A leucine on an exposed β-strand sits at the center of this site, flanked by charged loops and a helix with a partly hydrophobic face. The target is a type II toxin-antitoxin system HicB family antitoxin from Acidobacteriota, and the binder is an 86-residue minibinder.

Target sequence: MKKKLEYYLKLPYTLLVHRAADGVYEVSIAELDGCLSHGTTLEEALSMIEDAKRCWIEANLEAGDPIPKPDREYLTAMLELYDLHLARQQAV

Starting binder: QSFIERLKEKVKNGPSRDELDKKAEEFFAELGLELEVLQMPKGEGKTSIYILDDPNVTFGEFQKMRKVFPLYARLGEDAEEFLKNQ

Computed backbone of the complex, before any changes:
């Protein structure tokens, strides 16, 4: 688990930053659904997203759930899963 | 052969991360939104930071736009058919 965690932590995930109407910065990791942070400053929000990423990945590793990879690799994996799903349906 | 095989080829032969980031700025601009993109070193590659400071767009809408944008950028016209089957 520790080696797998470090592998994912190094991947170049995309960060999304949005400033809400009340001035709070909201950050997410685009490829990791539900991996969110916020802060009253951009620096705080960006610092907090790194902790959120670690927690997100640790929880999914412990659950045995798949962990998405960034962008192109994510799309390739989604298409391969979709292809396998279609093949299973047609095999009936 | 099939639709899925054509999509796999488009993803494999599609734009690089740098090209996608540039296209993202254009995509958001066509929607009337000013996206700022920063890049920082990460491991052996780089990570992208997409910044949208616009009170008329919710965070949820921003996340949704970012989720579908790479599909359109890589799959073009086939993106709508793929999304319809999700």
């Amino acid at each position: 688990m520790k080696k797998k965690l470090e592998y994912y932590l190094k991947l170049p995930y995309t960060l999304l930053v949005h400033r809400a109407a009340d001035g709070v910065y909201e950050v997410s990791i685009a490829e990791l659904d539900g991996c969110l942070s916020h802060g009253t400053t951009l620096e705080e929000a960006l610092s907090m997203i790194e902790d959120a990423k670690r927690c997100w990945i640790e929880a999914n590793l412990e659950a045995g759930d798949p962990i998405p990879k960034p962008d192109r690799e994510y799309l390739t994996a989604m298409l391969e899963l979709y292809d396998l799903h279609l093949a299973r349906q047609q095999a009936v | 052969q099939s639709f899925i095989e054509r999509l796999k080829e488009k993803v494999k032969n599609g734009p690089s991360r740098d090209e996608l980031d540039k296209k993202a700025e254009e995509f958001f601009a066509e929607l009337g939104l000013e996206l700022e993109v920063l890049q920082m070193p990460k491991g052996e590659g780089k990570t992208s930071i997409y910044i949208l400071d616009d009170p008329n767009v919710t965070f949820g809408e921003f996340q949704k736009m970012r989720k579908v944008f790479p599909l359109y950028a890589r799959l073009g016209e086939d993106a709508e058919e793929f999304l319809k089957n999700q």

All structures and outcomes here are computed predictions, not laboratory measurements. Each design mutates the reference, meaning the best binder so far.

## Design 1: P15Y

The backbone of binder loop residue Pro15 hydrogen-bonds to target Arg72. With tyrosine, the design scores below the reference. Tyr15 finds no lasting contact and the binder shifts, so proline may help shape this loop.

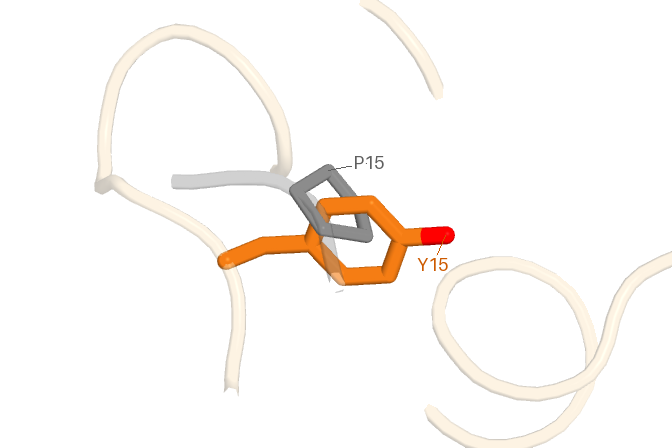
P15Y, with the old binder laid onto the new pose: old side chain gray, new orange, and no target residue (blue elsewhere) close enough to draw. Dashes in these pictures mark polar contacts in a single prediction; the text counts only contacts that most of the models share.

## Design 2: F62M

Phe62, in binder helix 3, rests on target Leu16, Val17 and His18. Methionine scores far below the reference. The binder can no longer be placed reliably, suggesting that a flexible chain cannot replace the broad ring covering this strand.

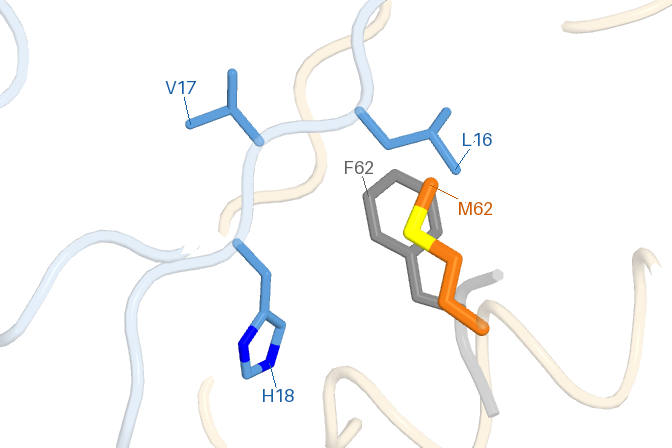
F62M laid onto the earlier pose, with target Leu16, Val17 and His18.

## Design 3: L31K/P70L

Leu31, in binder helix 2, has no lasting target contact, while Pro70 in helix 3 grazes target Asp71 and Leu75. The pair scores above the reference and is carried forward. Neither new residue steadily touches the target, though binder Leu52 gains a backbone hydrogen bond with target Arg19. Removing a helical proline may steady the fold, but neither mutation is tested alone.

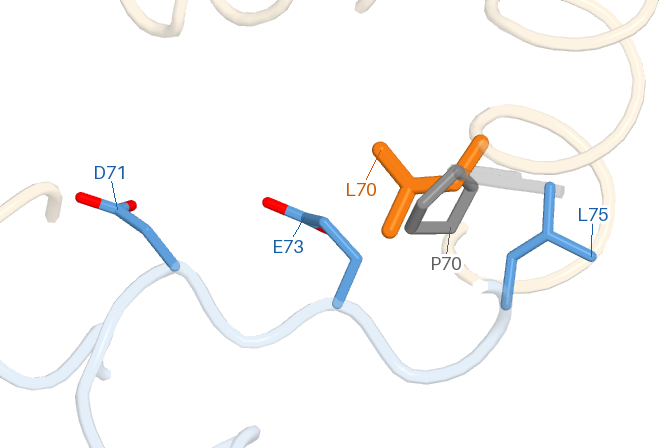
P70L beside target Asp71, Glu73 and Leu75.

## Design 4: F59Y

In binder helix 3, Phe59 lies across target Leu16, His18, Glu26, Val27 and Ser28. Adding a hydroxyl gives a design that scores below the reference. Tyr59 hydrogen-bonds to Ser28 but leaves Leu16 and Val27, and the polar bond probably fails to repay that lost packing.

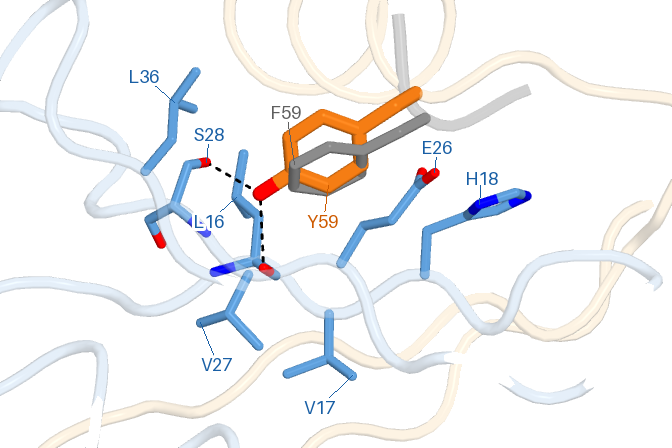
F59Y among target Leu16, His18, Glu26, Val27 and Ser28.

## Design 5: Y50R/D53R

Tyr50, in binder strand 2, covers target Thr14 and Leu16 and pairs its backbone with Leu15 and Val17. Binder loop residue Asp53 forms a salt bridge with target Arg19. The double mutant scores far below the reference, and no dependable binding arrangement emerges. Lost ring packing, repulsion from Arg19 or both could be responsible.

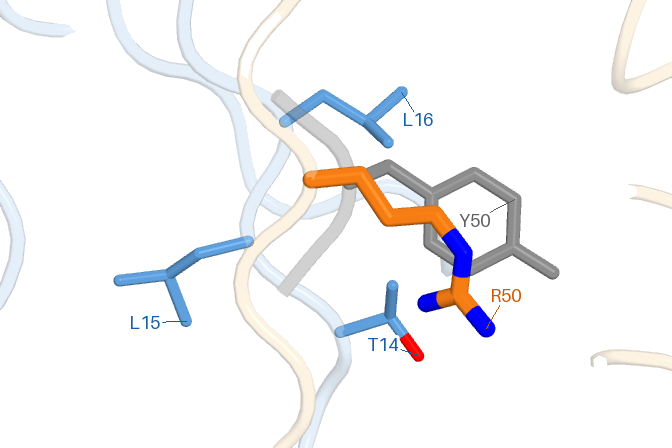
Y50R with target Thr14, Leu15 and Leu16.

## Design 6: R17Y

From binder helix 2, Arg17 hydrogen-bonds to the target's Pro12 backbone and Thr14, and pairs with the charge of Asp71. Tyrosine here scores far below the reference. It lies against Pro12 and Asp71 without those polar bonds, which likely depend on arginine's reach and positive charge.

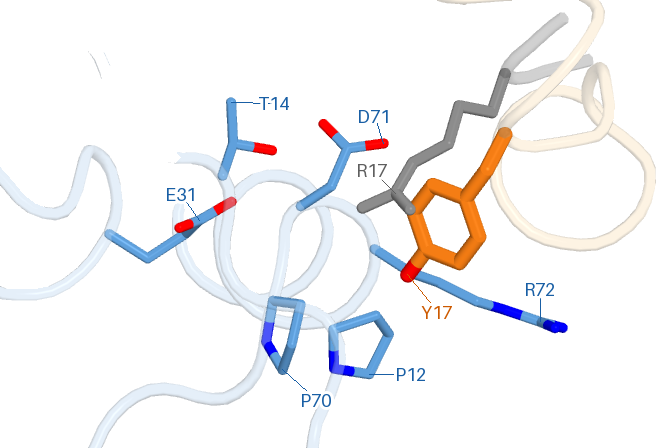
R17Y near target Pro12, Thr14 and Asp71.

## Design 7: R17D/N85T

Binder Arg17, the partner of target Asp71, changes along with Asn85 in helix 4, whose backbone hydrogen-bonds to target Tyr82. The result scores below the reference. Asp17 forms a salt bridge with target Arg72 instead, and Thr85 only brushes Tyr82. The new bridge may partly offset arginine's loss, though the two mutations' effects cannot be separated.

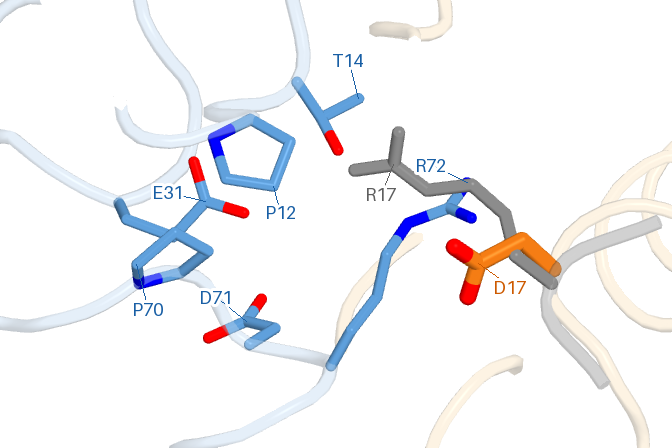
R17D near target Pro12, Asp71 and Arg72.

## Design 8: T47L

Thr47, in binder strand 2, touches target Pro12. Leucine scores about level with the reference and is not kept. It leans on target Leu15 instead, apparently an even trade.

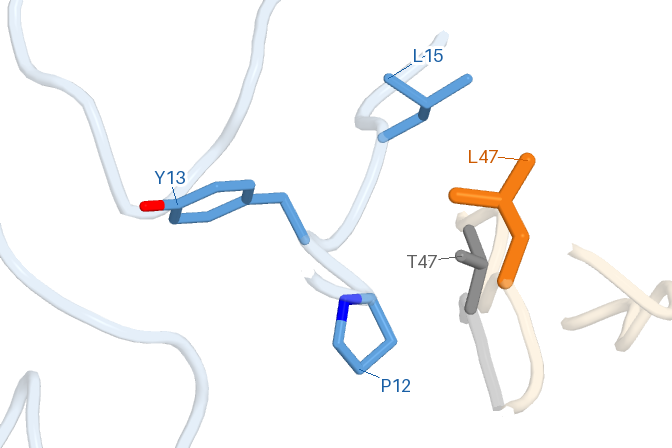
T47L with target Pro12, Tyr13 and Leu15.

## Design 9: F3L/I51V

Phe3, in binder helix 1, makes no steady target contact, while Ile51 in strand 2 meets target Val17. Together the mutations score below the reference. Val51 still reaches Val17, and binder Lys8 moves from target Leu79 to Thr76 and Glu80. Smaller side chains may loosen the interface or the binder's own fold, but the contacts do not settle which.

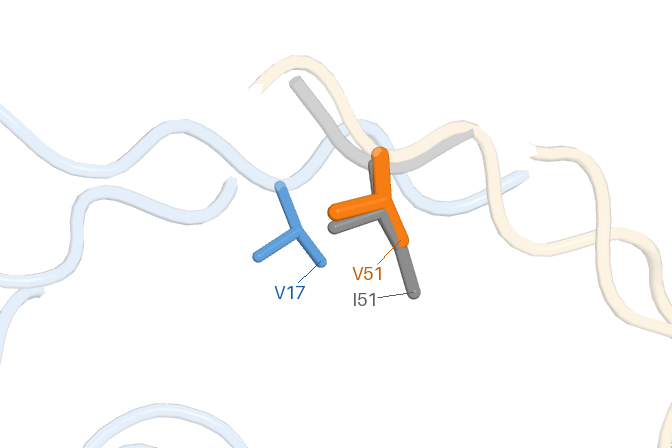
I51V against target Val17.

## Design 10: I4W/T47W

Ile4, in binder helix 1, skims target Leu79 and Tyr82, and binder Thr47 sits on target Pro12. This design scores below the reference. Trp4 now presses on Leu79 and Tyr82, and Trp47 on target Leu15 and Glu50, while binder Lys42 loses target Lys10. The added bulk may disturb the neighboring fit.

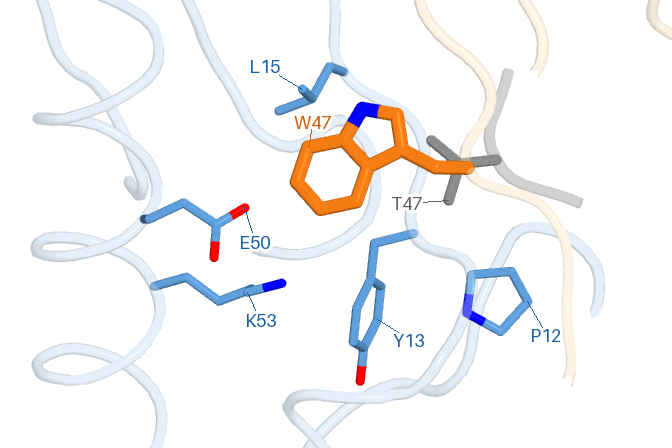
T47W with target Pro12, Leu15, Glu50 and Lys53.

## Design 11: F59I

Binder Phe59, spanning the target sheet around Leu16 and Ser28, becomes isoleucine. The design scores on a par with the reference, so phenylalanine stays. Ile59 contacts target Leu16, Ser28 and Leu36. Unlike tyrosine it keeps Leu16, suggesting that nonpolar contact there matters more than a ring.

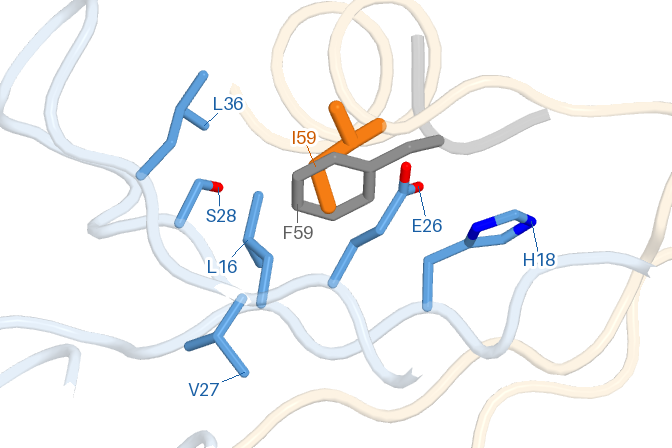
F59I among target Leu16, His18, Ser28 and Leu36.

## Design 12: Y50V

Binder Tyr50, which lies over target Thr14 and Leu16, now changes alone. Valine scores far below the reference, and the binder's placement becomes uncertain. Because valine generally suits strands, the likelier cause is the loss of tyrosine's broad packing surface.

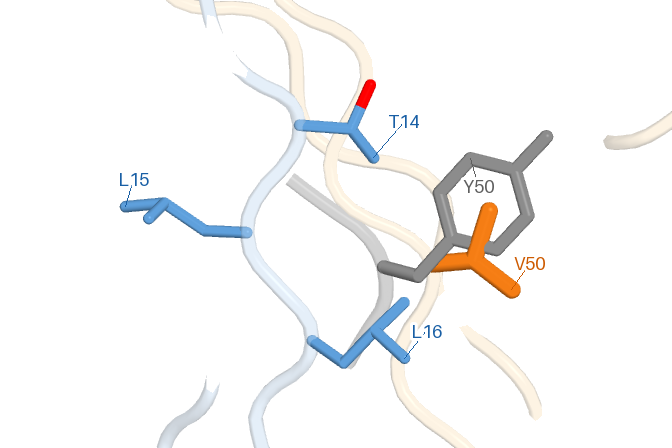
Y50V laid onto the earlier pose, with target Thr14, Leu15 and Leu16.

## Design 13: I49G

Ile49, in binder strand 2, sits against target Leu15. The glycine version scores far below the reference. Gly49 hardly reaches Leu15, and the bridge from binder Arg17 to target Asp71 disappears. Glycine probably both removes packing and slackens the strand.

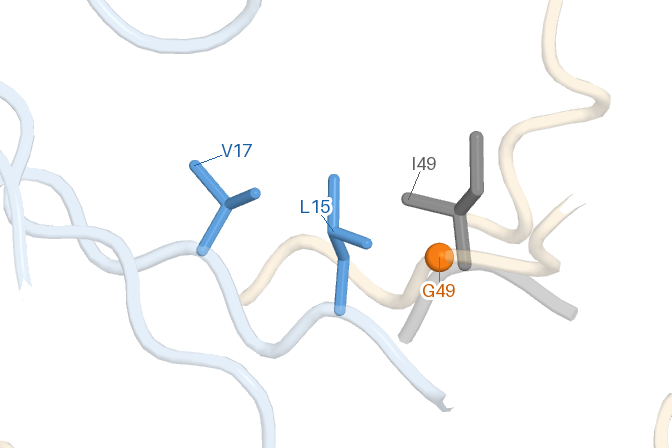
I49G beside target Leu15 and Val17.

## Design 14: N85Q

Near the end of binder helix 4, Asn85 meets target Tyr82 through a backbone hydrogen bond. Glutamine scores above the reference and is kept. Gln85 lies against Tyr82, while binder Ile4 gains target Leu79 and binder Lys8 bridges to target Glu80. The extra methylene plausibly improves reach toward the target helix.

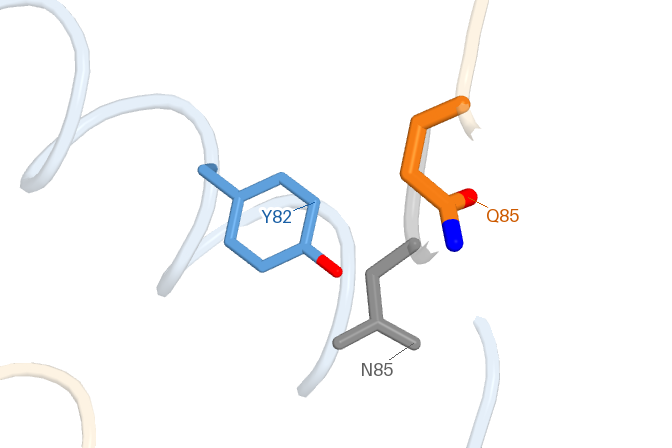
N85Q beside target Tyr82, with the old binder laid onto the new pose.

## Design 15: R74F

Arg74, in binder helix 3, forms a salt bridge with target Asp71 and touches target Leu75 and the like-charged Arg72. With phenylalanine, the design scores above the reference and replaces it. Phe74 nestles against the same residues. Relief of repulsion and a nonpolar face for Leu75 seem to outweigh the lost bridge.

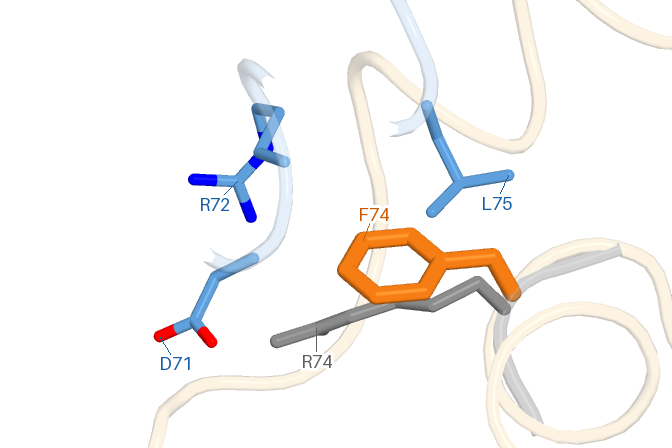
R74F with target Asp71, Arg72 and Leu75.

## Design 16: F82K

Binder Phe82, in helix 4, fills a patch formed by target Met78, Leu79 and Tyr82. Lysine scores far below the reference. It retains only Tyr82, and binder Ile4 and Val11 also lose Leu79. A charged side chain likely breaks up this hydrophobic cluster.

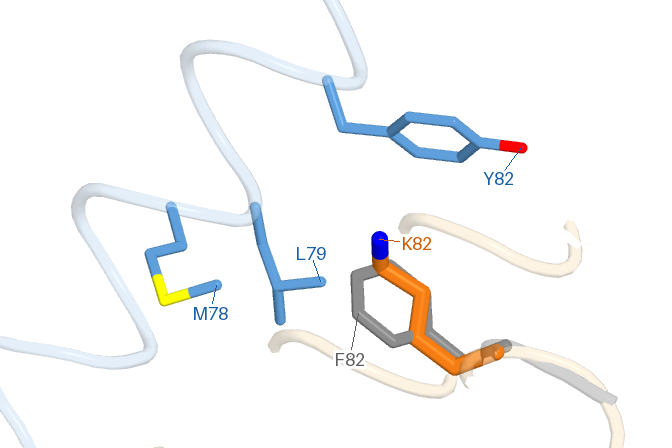
F82K facing target Met78, Leu79 and Tyr82.

## Design 17: S48K/L52I

In binder strand 2, Ser48 and Leu52 pair their backbones with target Leu15 and Val17, respectively. The combination scores far below the reference. Both pairings survive and Ile52 adds one with target Arg19, while binder helix 1 loses some contact with target Leu79 and Asp83. The local contacts do not explain the drop, and neither mutation can be singled out.

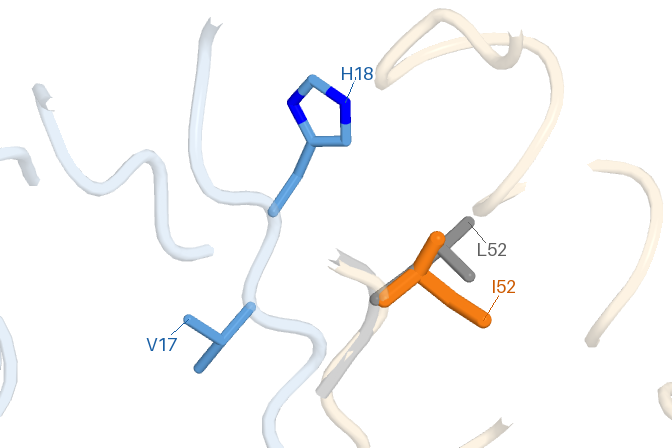
L52I beside target Val17 and His18.

## Design 18: L52M

Binder Leu52, backbone-paired with target Val17, becomes methionine. This scores about even with the reference and is not adopted. Met52 keeps that pairing, adds one with target Arg19 and touches target His18, so extra contacts need not improve a design.

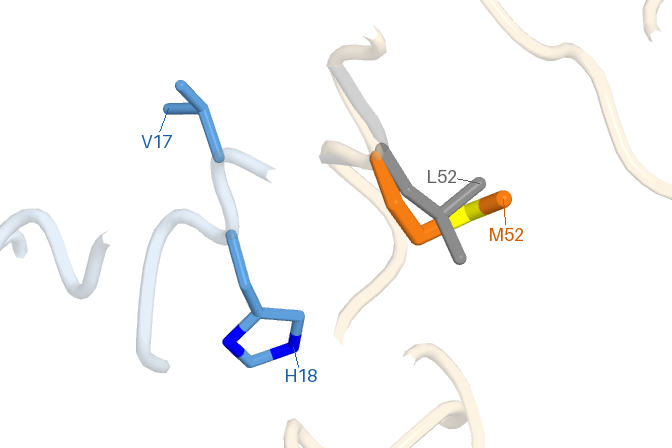
L52M beside target Val17 and His18.

## What the predictions favor

The best design carries L31K/P70L/R74F/N85Q. It scores far above the starting binder, with a confidently predicted interface.

Final binder: QSFIERLKEKVKNGPSRDELDKKAEEFFAEKGLELEVLQMPKGEGKTSIYILDDPNVTFGEFQKMRKVFLLYAFLGEDAEEFLKQQ

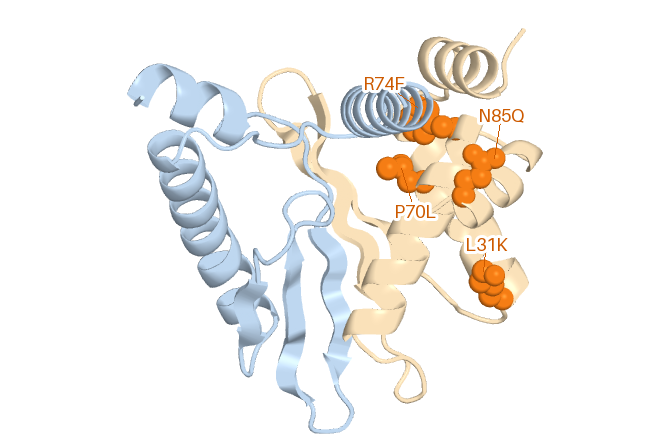
The final complex, with the target pale blue, the binder pale orange and side chains that differ from the start as orange spheres.

The predictions favor a binder strand paired with target Leu15 and Val17 and backed by substantial side chains: isoleucine at binder position 49, aromatic rings at 50 and 62, and a nonpolar residue at 59 that reaches target Leu16.

Around target Asp71 and Arg72, they favor binder Pro15, positively charged Arg17 and uncharged Phe74. Along the target helix, they favor hydrophobic Phe82 and the longer amide of Gln85 on the binder. Binder Lys31 and Leu70 are supported only as a pair, with Leu70 touching target Tyr74 and Leu75 in the final model.

For predicted binding, the changes to avoid are glycine at binder position 49, loss of the rings at 50 or 62, a hydroxyl on the ring at 59, replacement of Arg17, and a charge in the hydrophobic patch around target Leu79.